The target is FlgA, the flagella basal body P-ring formation protein from the Telluria group.

Target sequence: MFNKRILPRFLTLLLIGTTKVSWSAPVAPDKLVAQVQQAAQQELKRHAELSNWSEPQFEVEVVRNTRPIGPCNAAPRVEAADVRSPARMRFVAICPDAGGWRYDFVTRAKISARVVVAANDLSSGKTVSAEDVLLERHDITGTPDAFSDLAAVQELATRRTIRAGDVIRANMLVAPTLVKRGEPVRIVAKRDQIEVSMGGEALDTGARGATIRVKNASGVTIRARVTELGQVEPVD

Starting nanobody, numbered sequentially like the target: QVQLVESGGALVQPGGSLRLSCAASGFTSEILLMRWYRQAPGKEREWVAGMKVYNNKPSYEDSVKGRFTISRDDARNTVYLQMNSLKPEDTAVYYCNVIADGNYWGQGTQVTVSS

In silico complex, binder last:
Amino acid sequence: MFNKRILPRFLTLLLIGTTKVSWSAPVAPDKLVAQVQQAAQQELKRHAELSNWSEPQFEVEVVRNTRPIGPCNAAPRVEAADVRSPARMRFVAICPDAGGWRYDFVTRAKISARVVVAANDLSSGKTVSAEDVLLERHDITGTPDAFSDLAAVQELATRRTIRAGDVIRANMLVAPTLVKRGEPVRIVAKRDQIEVSMGGEALDTGARGATIRVKNASGVTIRARVTELGQVEPVD
Amino acid sequence: QVQLVESGGALVQPGGSLRLSCAASGFTSEILLMRWYRQAPGKEREWVAGMKVYNNKPSYEDSVKGRFTISRDDARNTVYLQMNSLKPEDTAVYYCNVIADGNYWGQGTQVTVSS
Repeated sequence: MFNKRILPRFLTLLLIGTTKVSWSAPVAPDKLVAQVQQAAQQELKRHAELSNWSEPQFEVEVVRNTRPIGPCNAAPRVEAADVRSPARMRFVAICPDAGGWRYDFVTRAKISARVVVAANDLSSGKTVSAEDVLLERHDITGTPDAFSDLAAVQELATRRTIRAGDVIRANMLVAPTLVKRGEPVRIVAKRDQIEVSMGGEALDTGARGATIRVKNASGVTIRARVTELGQVEPVD
Repeated sequence: QVQLVESGGALVQPGGSLRLSCAASGFTSEILLMRWYRQAPGKEREWVAGMKVYNNKPSYEDSVKGRFTISRDDARNTVYLQMNSLKPEDTAVYYCNVIADGNYWGQGTQVTVSS
């Protein structure tokens, strides 16, 4: 059989029957794909550090391309084209040779991390307590806004029902209700370093900063801004 | 578009003071939390101080309590970290974190405490 002089892995290609005296080493497709995958891994690590994910894990796949890769005398470069979405990024491989080439690559990733989940069912409007949450490994590819620490969600309230085992996301949370209709409140006014307080009853429900009606100890209805749990300040 | 811009990081001597700022812009949703984290070389990022915007109550990691003060400028959506009595172990990149309709991080500002 023929004596095969050139393997695809060699930097030198010998062509039988040609008068060409120079060679361009073929770019090994697997090596270029590995270069893209390494670039994607580095970008995911940067994103995880910026986002402060806990114990992140990545499964990275370079989307297959069957097109032949042209020769390149210089080492090809891989540059990020669009890395805004870590789950699906775009890279460009560039041969810097005169008359070189540019190939686009897409990477896909599955991303998991230890994130805050509901330990039990949480009804709408519930203030989250320490026993309501725990850390658990979840796929966050579609929920990159998940929390990495339990303290972040505590003392916020649920916007809607959250089921046990659900990943807690920022859009599921609101400022807690600090004053409920019918509850006693403290009416606090400050002037020139003098603080005066009196009792009252909330006529409306409100979160911090809401202006509500309050019936003061004299039976007069006033408007007041919610400042703290069970506390309001009069508005003019 | 949401932006978080930290500033105020510098080189200071032990016992010195710095004030960090984080300007938050582009938010269309209610901001729920504004926090400071730090990351020393070779270490994991750790929480330093936080403020729940709804009640303006600060909280601190034990090693900075009494030395650091978090505060907020309501009109500017800016959170500050006043750092006093700085120690070499406070050397780190300091990151701003904001929770609103998402979980947002700044790019960080370097604080170096050395003789």

All structures and binding outcomes here are computed predictions, not assay results.

What happens to binding in the R35Y, V53D variant? Binder R35, in CDR1, forms a salt bridge with target D149 and rests against A152, while V53, in CDR2, grazes target R208.

Result: It likely drops sharply, and no reliable pose emerges. Tyrosine cannot supply the charge that pairs with D149, though V53D may also contribute. The starting design remains the reference, the best so far.

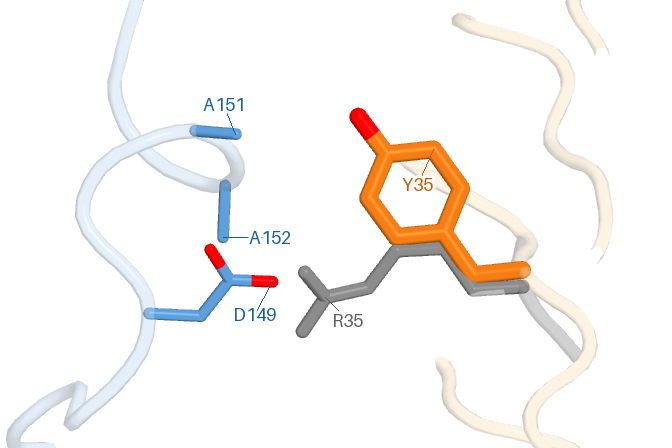
R35Y near target D149 and A152, with the old side chain gray, the new one orange and target residues blue. The close-ups each come from a single predicted structure, whose polar contacts are dashed; the description keeps to bonds found in a majority of the models.

I'm curious whether Y54F with N103Q holds the target more firmly than the reference does. Binder Y54, in CDR2, lies against target E155, L156, A175 and P176 and hydrogen-bonds to the E155 backbone. N103, in CDR3, touches target D145.

Result: Yes, more firmly by prediction, so this becomes the reference. F54 loses that hydrogen bond but reaches target L178, Q103 makes only light contacts, and binder K57 gains a salt bridge with E155. The largely nonpolar patch may suit a ring without a hydroxyl, but neither replacement is isolated.

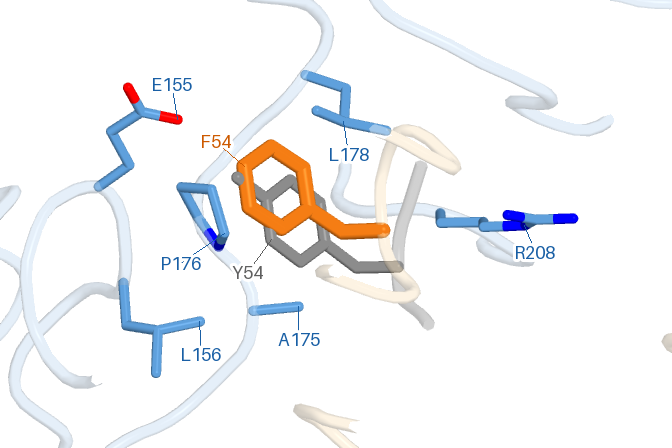
Y54F among target E155, L156, P176 and L178.

Would L32H with D101L help or hurt the interaction? Binder L32, in CDR1, nestles against target L156, L173, V174 and A175. D101, in CDR3, skims target A170 and N171.

Result: Hurt, badly, as modelled, leaving no dependable pose. Polar histidine may be a poor match for that hydrophobic cluster, although D101L could share the blame.

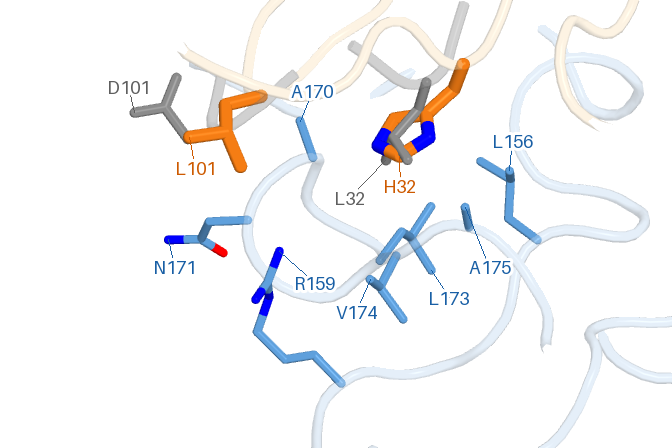
L32H and D101L near target L156, N171 and L173.

What happens to binding with L32I and F54I? Binder L32 and F54 occupy neighboring patches that share target L156.

Result: It likely falls steeply, with no convincing pose. Both positions stay hydrophobic, so shape may matter: isoleucine branches close to the backbone and fills space differently from either original.

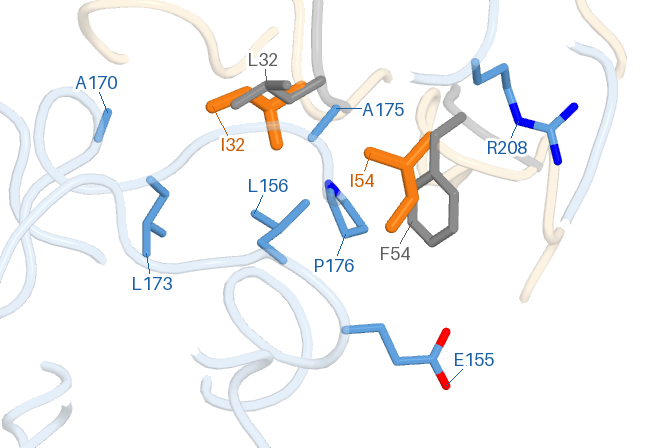
F54I and L32I near target L156, L173 and P176.

Does L32E with R35Y bind more firmly than the reference? Binder L32 covers the target's hydrophobic cluster, and R35 pairs with target D149.

Result: No, much less firmly in the prediction, and the pose is uncertain. Burying a carboxylate and losing a salt bridge could each be costly.

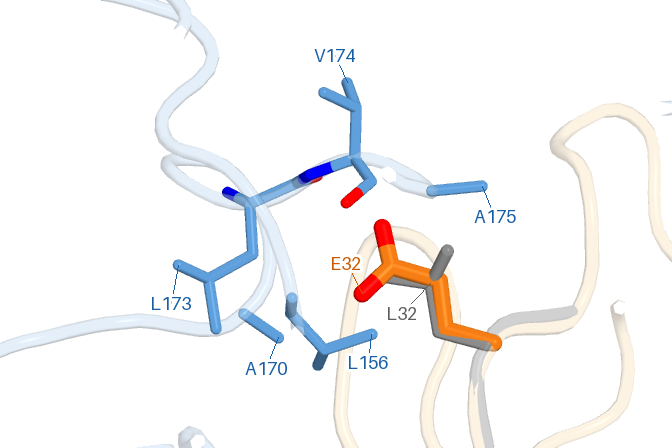
L32E near target L156, L173 and V174, with the variant laid onto the earlier design's pose.

Would K52N with N56D, both in CDR2, help or hurt? Binder K52 hydrogen-bonds to the backbone of target A151 and Q154 and leans on E155. N56 brushes target R208.

Result: It is predicted to hurt greatly, and no trustworthy pose forms. Asparagine may be too short to reach lysine's partners, and both replacements make the loop more negative near acidic E155.

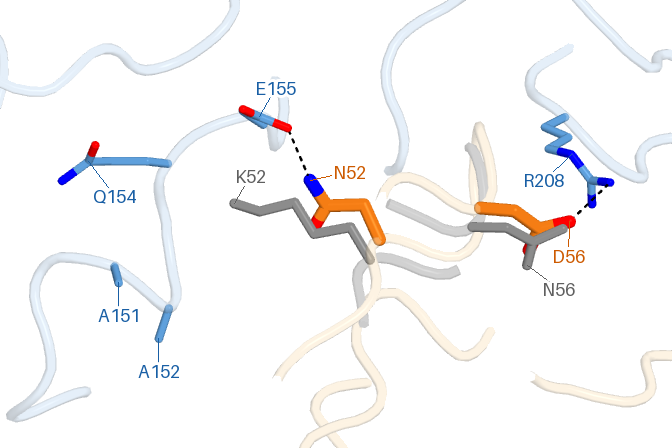
K52N and N56D near target A151, Q154, E155 and R208.

What happens to binding with F54L alone? The binder's phenylalanine spans target E155, L156, P176 and L178.

Result: It likely goes far down, without a credible pose. In this reference, the smaller leucine perhaps cannot make up for the ring's broad contact.

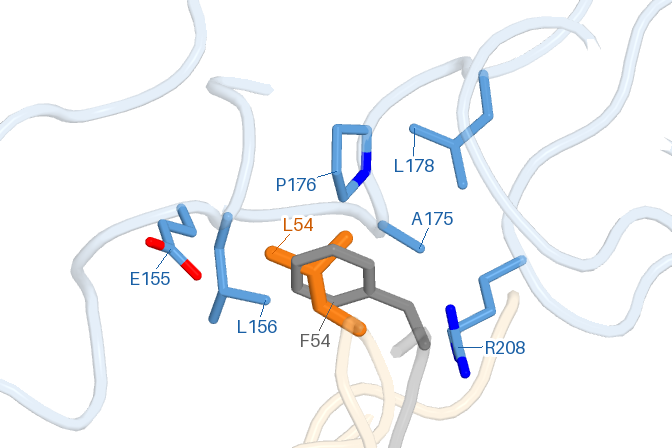
F54L near target E155, L156, P176 and L178.

I'd welcome your view on whether F54K tightens the hold. Binder F54 touches the target's acidic E155 as well as its nonpolar neighbors.

Result: No, the expected hold is far looser, with no settled pose. Lysine might pair with E155, but a charge probably sits badly among the nonpolar residues and near target R208.

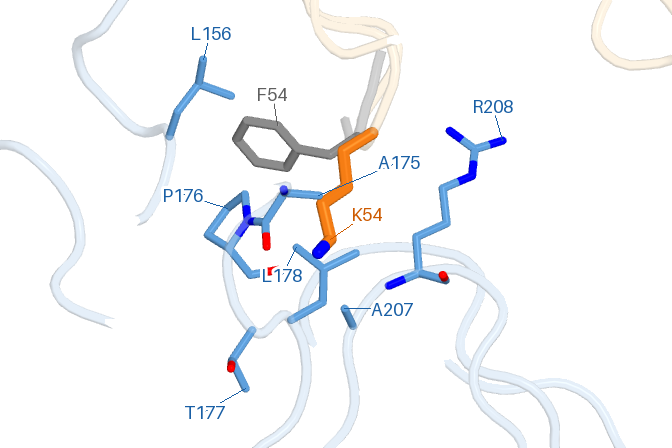
F54K near target L156, P176 and R208, with the variant laid onto the earlier design's pose.

Would L32W with N55K help or hurt? Binder L32 fits against target L156 and L173 to A175, while N55, in CDR2, lightly meets target E155 and R208.

Result: Hurt, severely, in the computation, which finds no reliable pose. Tryptophan may crowd the cluster, or lysine may repel R208.

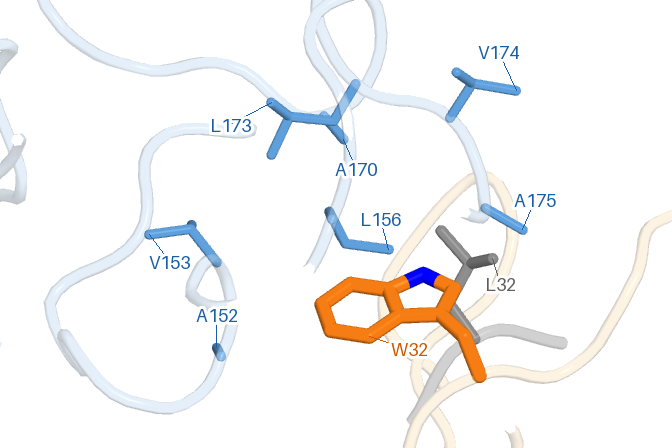
L32W near target L156, L173, V174 and A175.

What happens to binding in the F54H variant? The ring of binder F54 bridges target E155 and L156, on a strand, and P176 and L178, in a loop.

Result: It likely weakens greatly. H54 keeps only the P176 contact, suggesting that a smaller, polar ring covers this surface poorly.

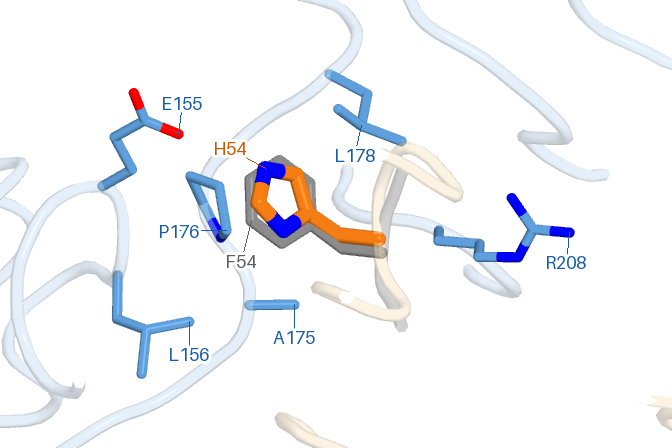
F54H near target L156, P176 and L178.

Is the target held more firmly with R35S and D101N? Binder R35 makes the salt bridge to target D149, and D101 just reaches target A170 and N171.

Result: No, less firmly, as predicted. S35 finds no lasting contact, N101 only grazes N171, and binder F54 slips off target L178. The missing salt bridge is the likeliest cause.

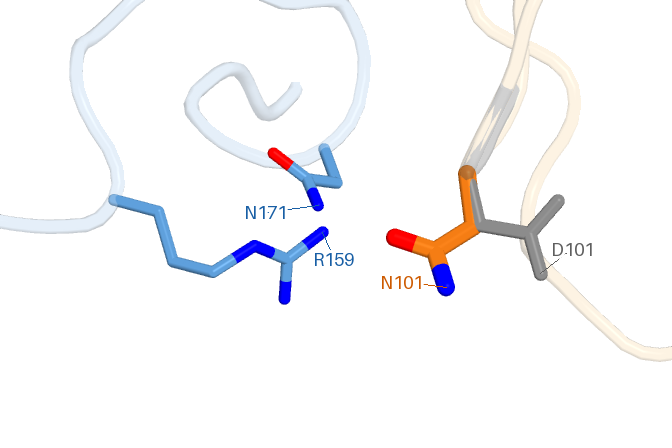
D101N near target R159 and N171.

Would L33N with G102S help or hurt? Binder L33, in CDR1, rests on A152 in a target helix, and G102, in CDR3, skims target A170.

Result: Help, by prediction, and both replacements enter the reference. N33 hydrogen-bonds to the A152 backbone, and S102 lightly touches target D145 and A170. Binder R35 and I99 now also lie against A152. The amide may seat the binder better on this helix, though the credit cannot be divided.

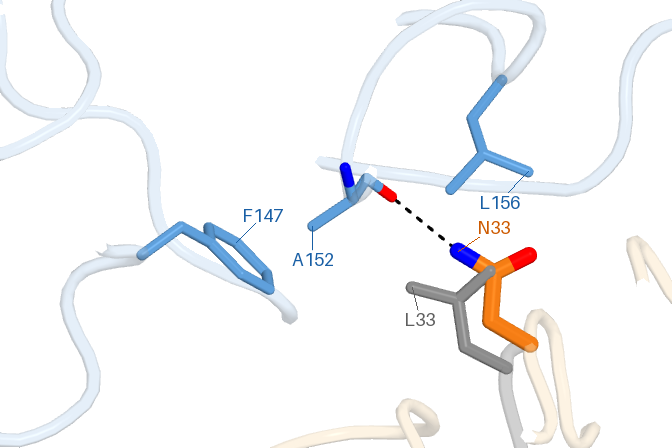
L33N near target F147, A152 and L156.

What happens to binding with N56D alone? Binder N56 makes only glancing contact with target R208.

Result: It likely stays about level, and the reference stands. D56 forms a salt bridge with R208, but an exposed pair may only repay the cost of shedding water. This tolerance points toward K52N in the earlier paired loss, although the reference has since changed.

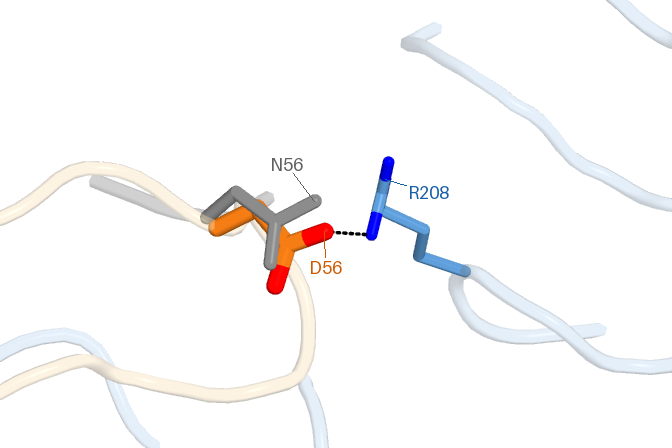
N56D beside target R208.

I'm curious whether F54W with D101Y gives a firmer hold. Binder F54 now lies on target L156, A175, P176 and L178, with a backbone hydrogen bond to R208. D101 remains at the fringe of target A170 and N171.

Result: No, about as firm in the model, so neither is kept. W54 adds contact with E155, and Y101 meets N171 with a backbone hydrogen bond. Binder K52 loses its links to target A151 and L156, so gains and losses may cancel.

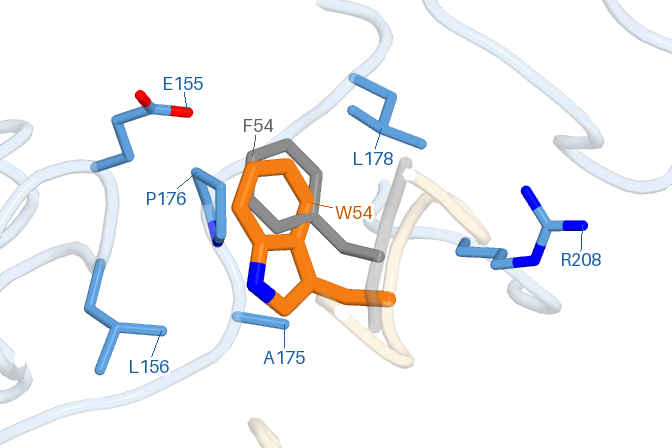
F54W among target E155, L156, P176 and L178.

Would F54L help or hurt now that the reference carries N33 and S102? Binder F54 covers target L156, A175, P176 and L178.

Result: Help, as computed, making this the reference. L54 lies against E155 and P176, and its backbone hydrogen-bonds to target E155 and L229. Binder V53 moves onto E155 and L156, while K57 loses its salt bridge. Leucine seems to let CDR2 settle differently. Its earlier failure came without L33N and G102S, so its value depends on that pair, though the contacts do not show why.

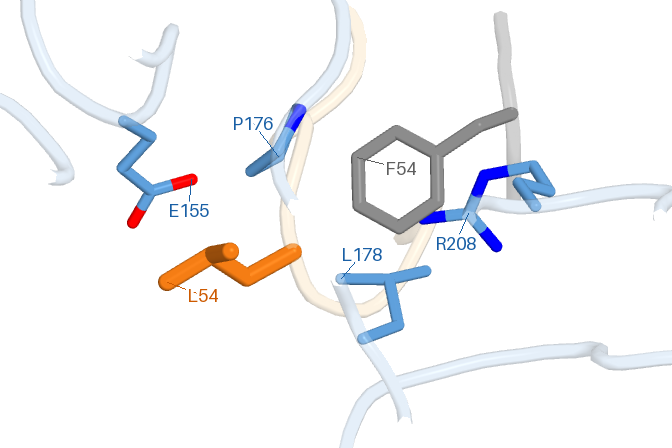
F54L near target E155, P176 and R208, with the old binder laid onto the new pose.

What happens to binding with L54T and N55P? Binder L54 engages target E155, P176 and L229, while N55 brushes target R208 and E228.

Result: It likely plunges. T54 touches P176 and L178 but loses the backbone hydrogen bonds, P55 only grazes E155, and binder V53 leaves E155 and L156. Branched threonine or rigid proline may distort the loop.

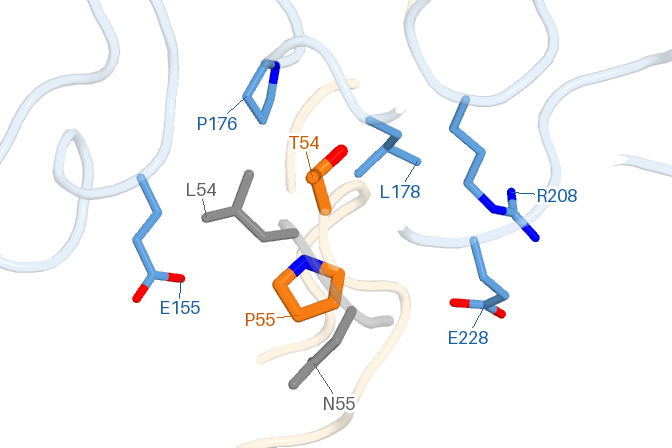
L54T and N55P near target E155, P176 and R208.

Does R35G bind more firmly than the reference? Binder R35 pairs with target D149 and lies against A152.

Result: No, far less firmly by prediction, with no dependable pose. This lone replacement isolates the arginine's importance, probably as the partner of D149, though glycine may also loosen the backbone.

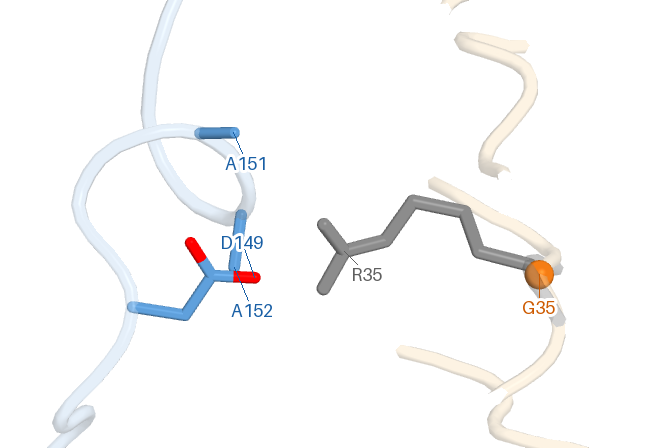
R35G near target D149, A151 and A152.

The best design overall carries L33N, Y54L, G102S and N103Q. It is predicted to bind far better than the start, with a confidently modelled interface.

Its sequence: QVQLVESGGALVQPGGSLRLSCAASGFTSEILNMRWYRQAPGKEREWVAGMKVLNNKPSYEDSVKGRFTISRDDARNTVYLQMNSLKPEDTAVYYCNVIADSQYWGQGTQVTVSS

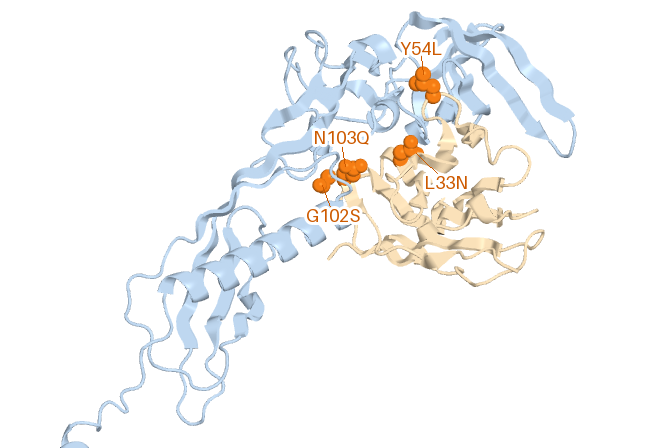
The final complex, with the target pale blue, the binder pale orange and side chains that differ from the start as orange spheres.

The predictions favor arginine at binder position 35, paired with target D149 and backed by a hydrogen bond from framework Y37. They favor leucine at 32 against target L156 and L173 to A175. Every alternative there fared badly, though always alongside another replacement.

In CDR2, they favor lysine at 52 for a salt bridge with target E155, with V53 and a nonpolar residue at 54 against E155 and P176. Leucine does best at 54 once N33 and S102 are present, whereas phenylalanine does better without them.

In the modelled CDR3, I99 rests on target F147, A152 and L156, while S102 and Q103 hydrogen-bond around D145. Framework R45 and W105 hold the target's E49 to N52 stretch, although these two and I99 were never varied.

The predictions argue against removing R35, placing lysine or histidine at 54, or stiffening CDR2 with threonine and proline together. Extra contacts at the rim, from positions 56 and 101, bring no clear predicted gain.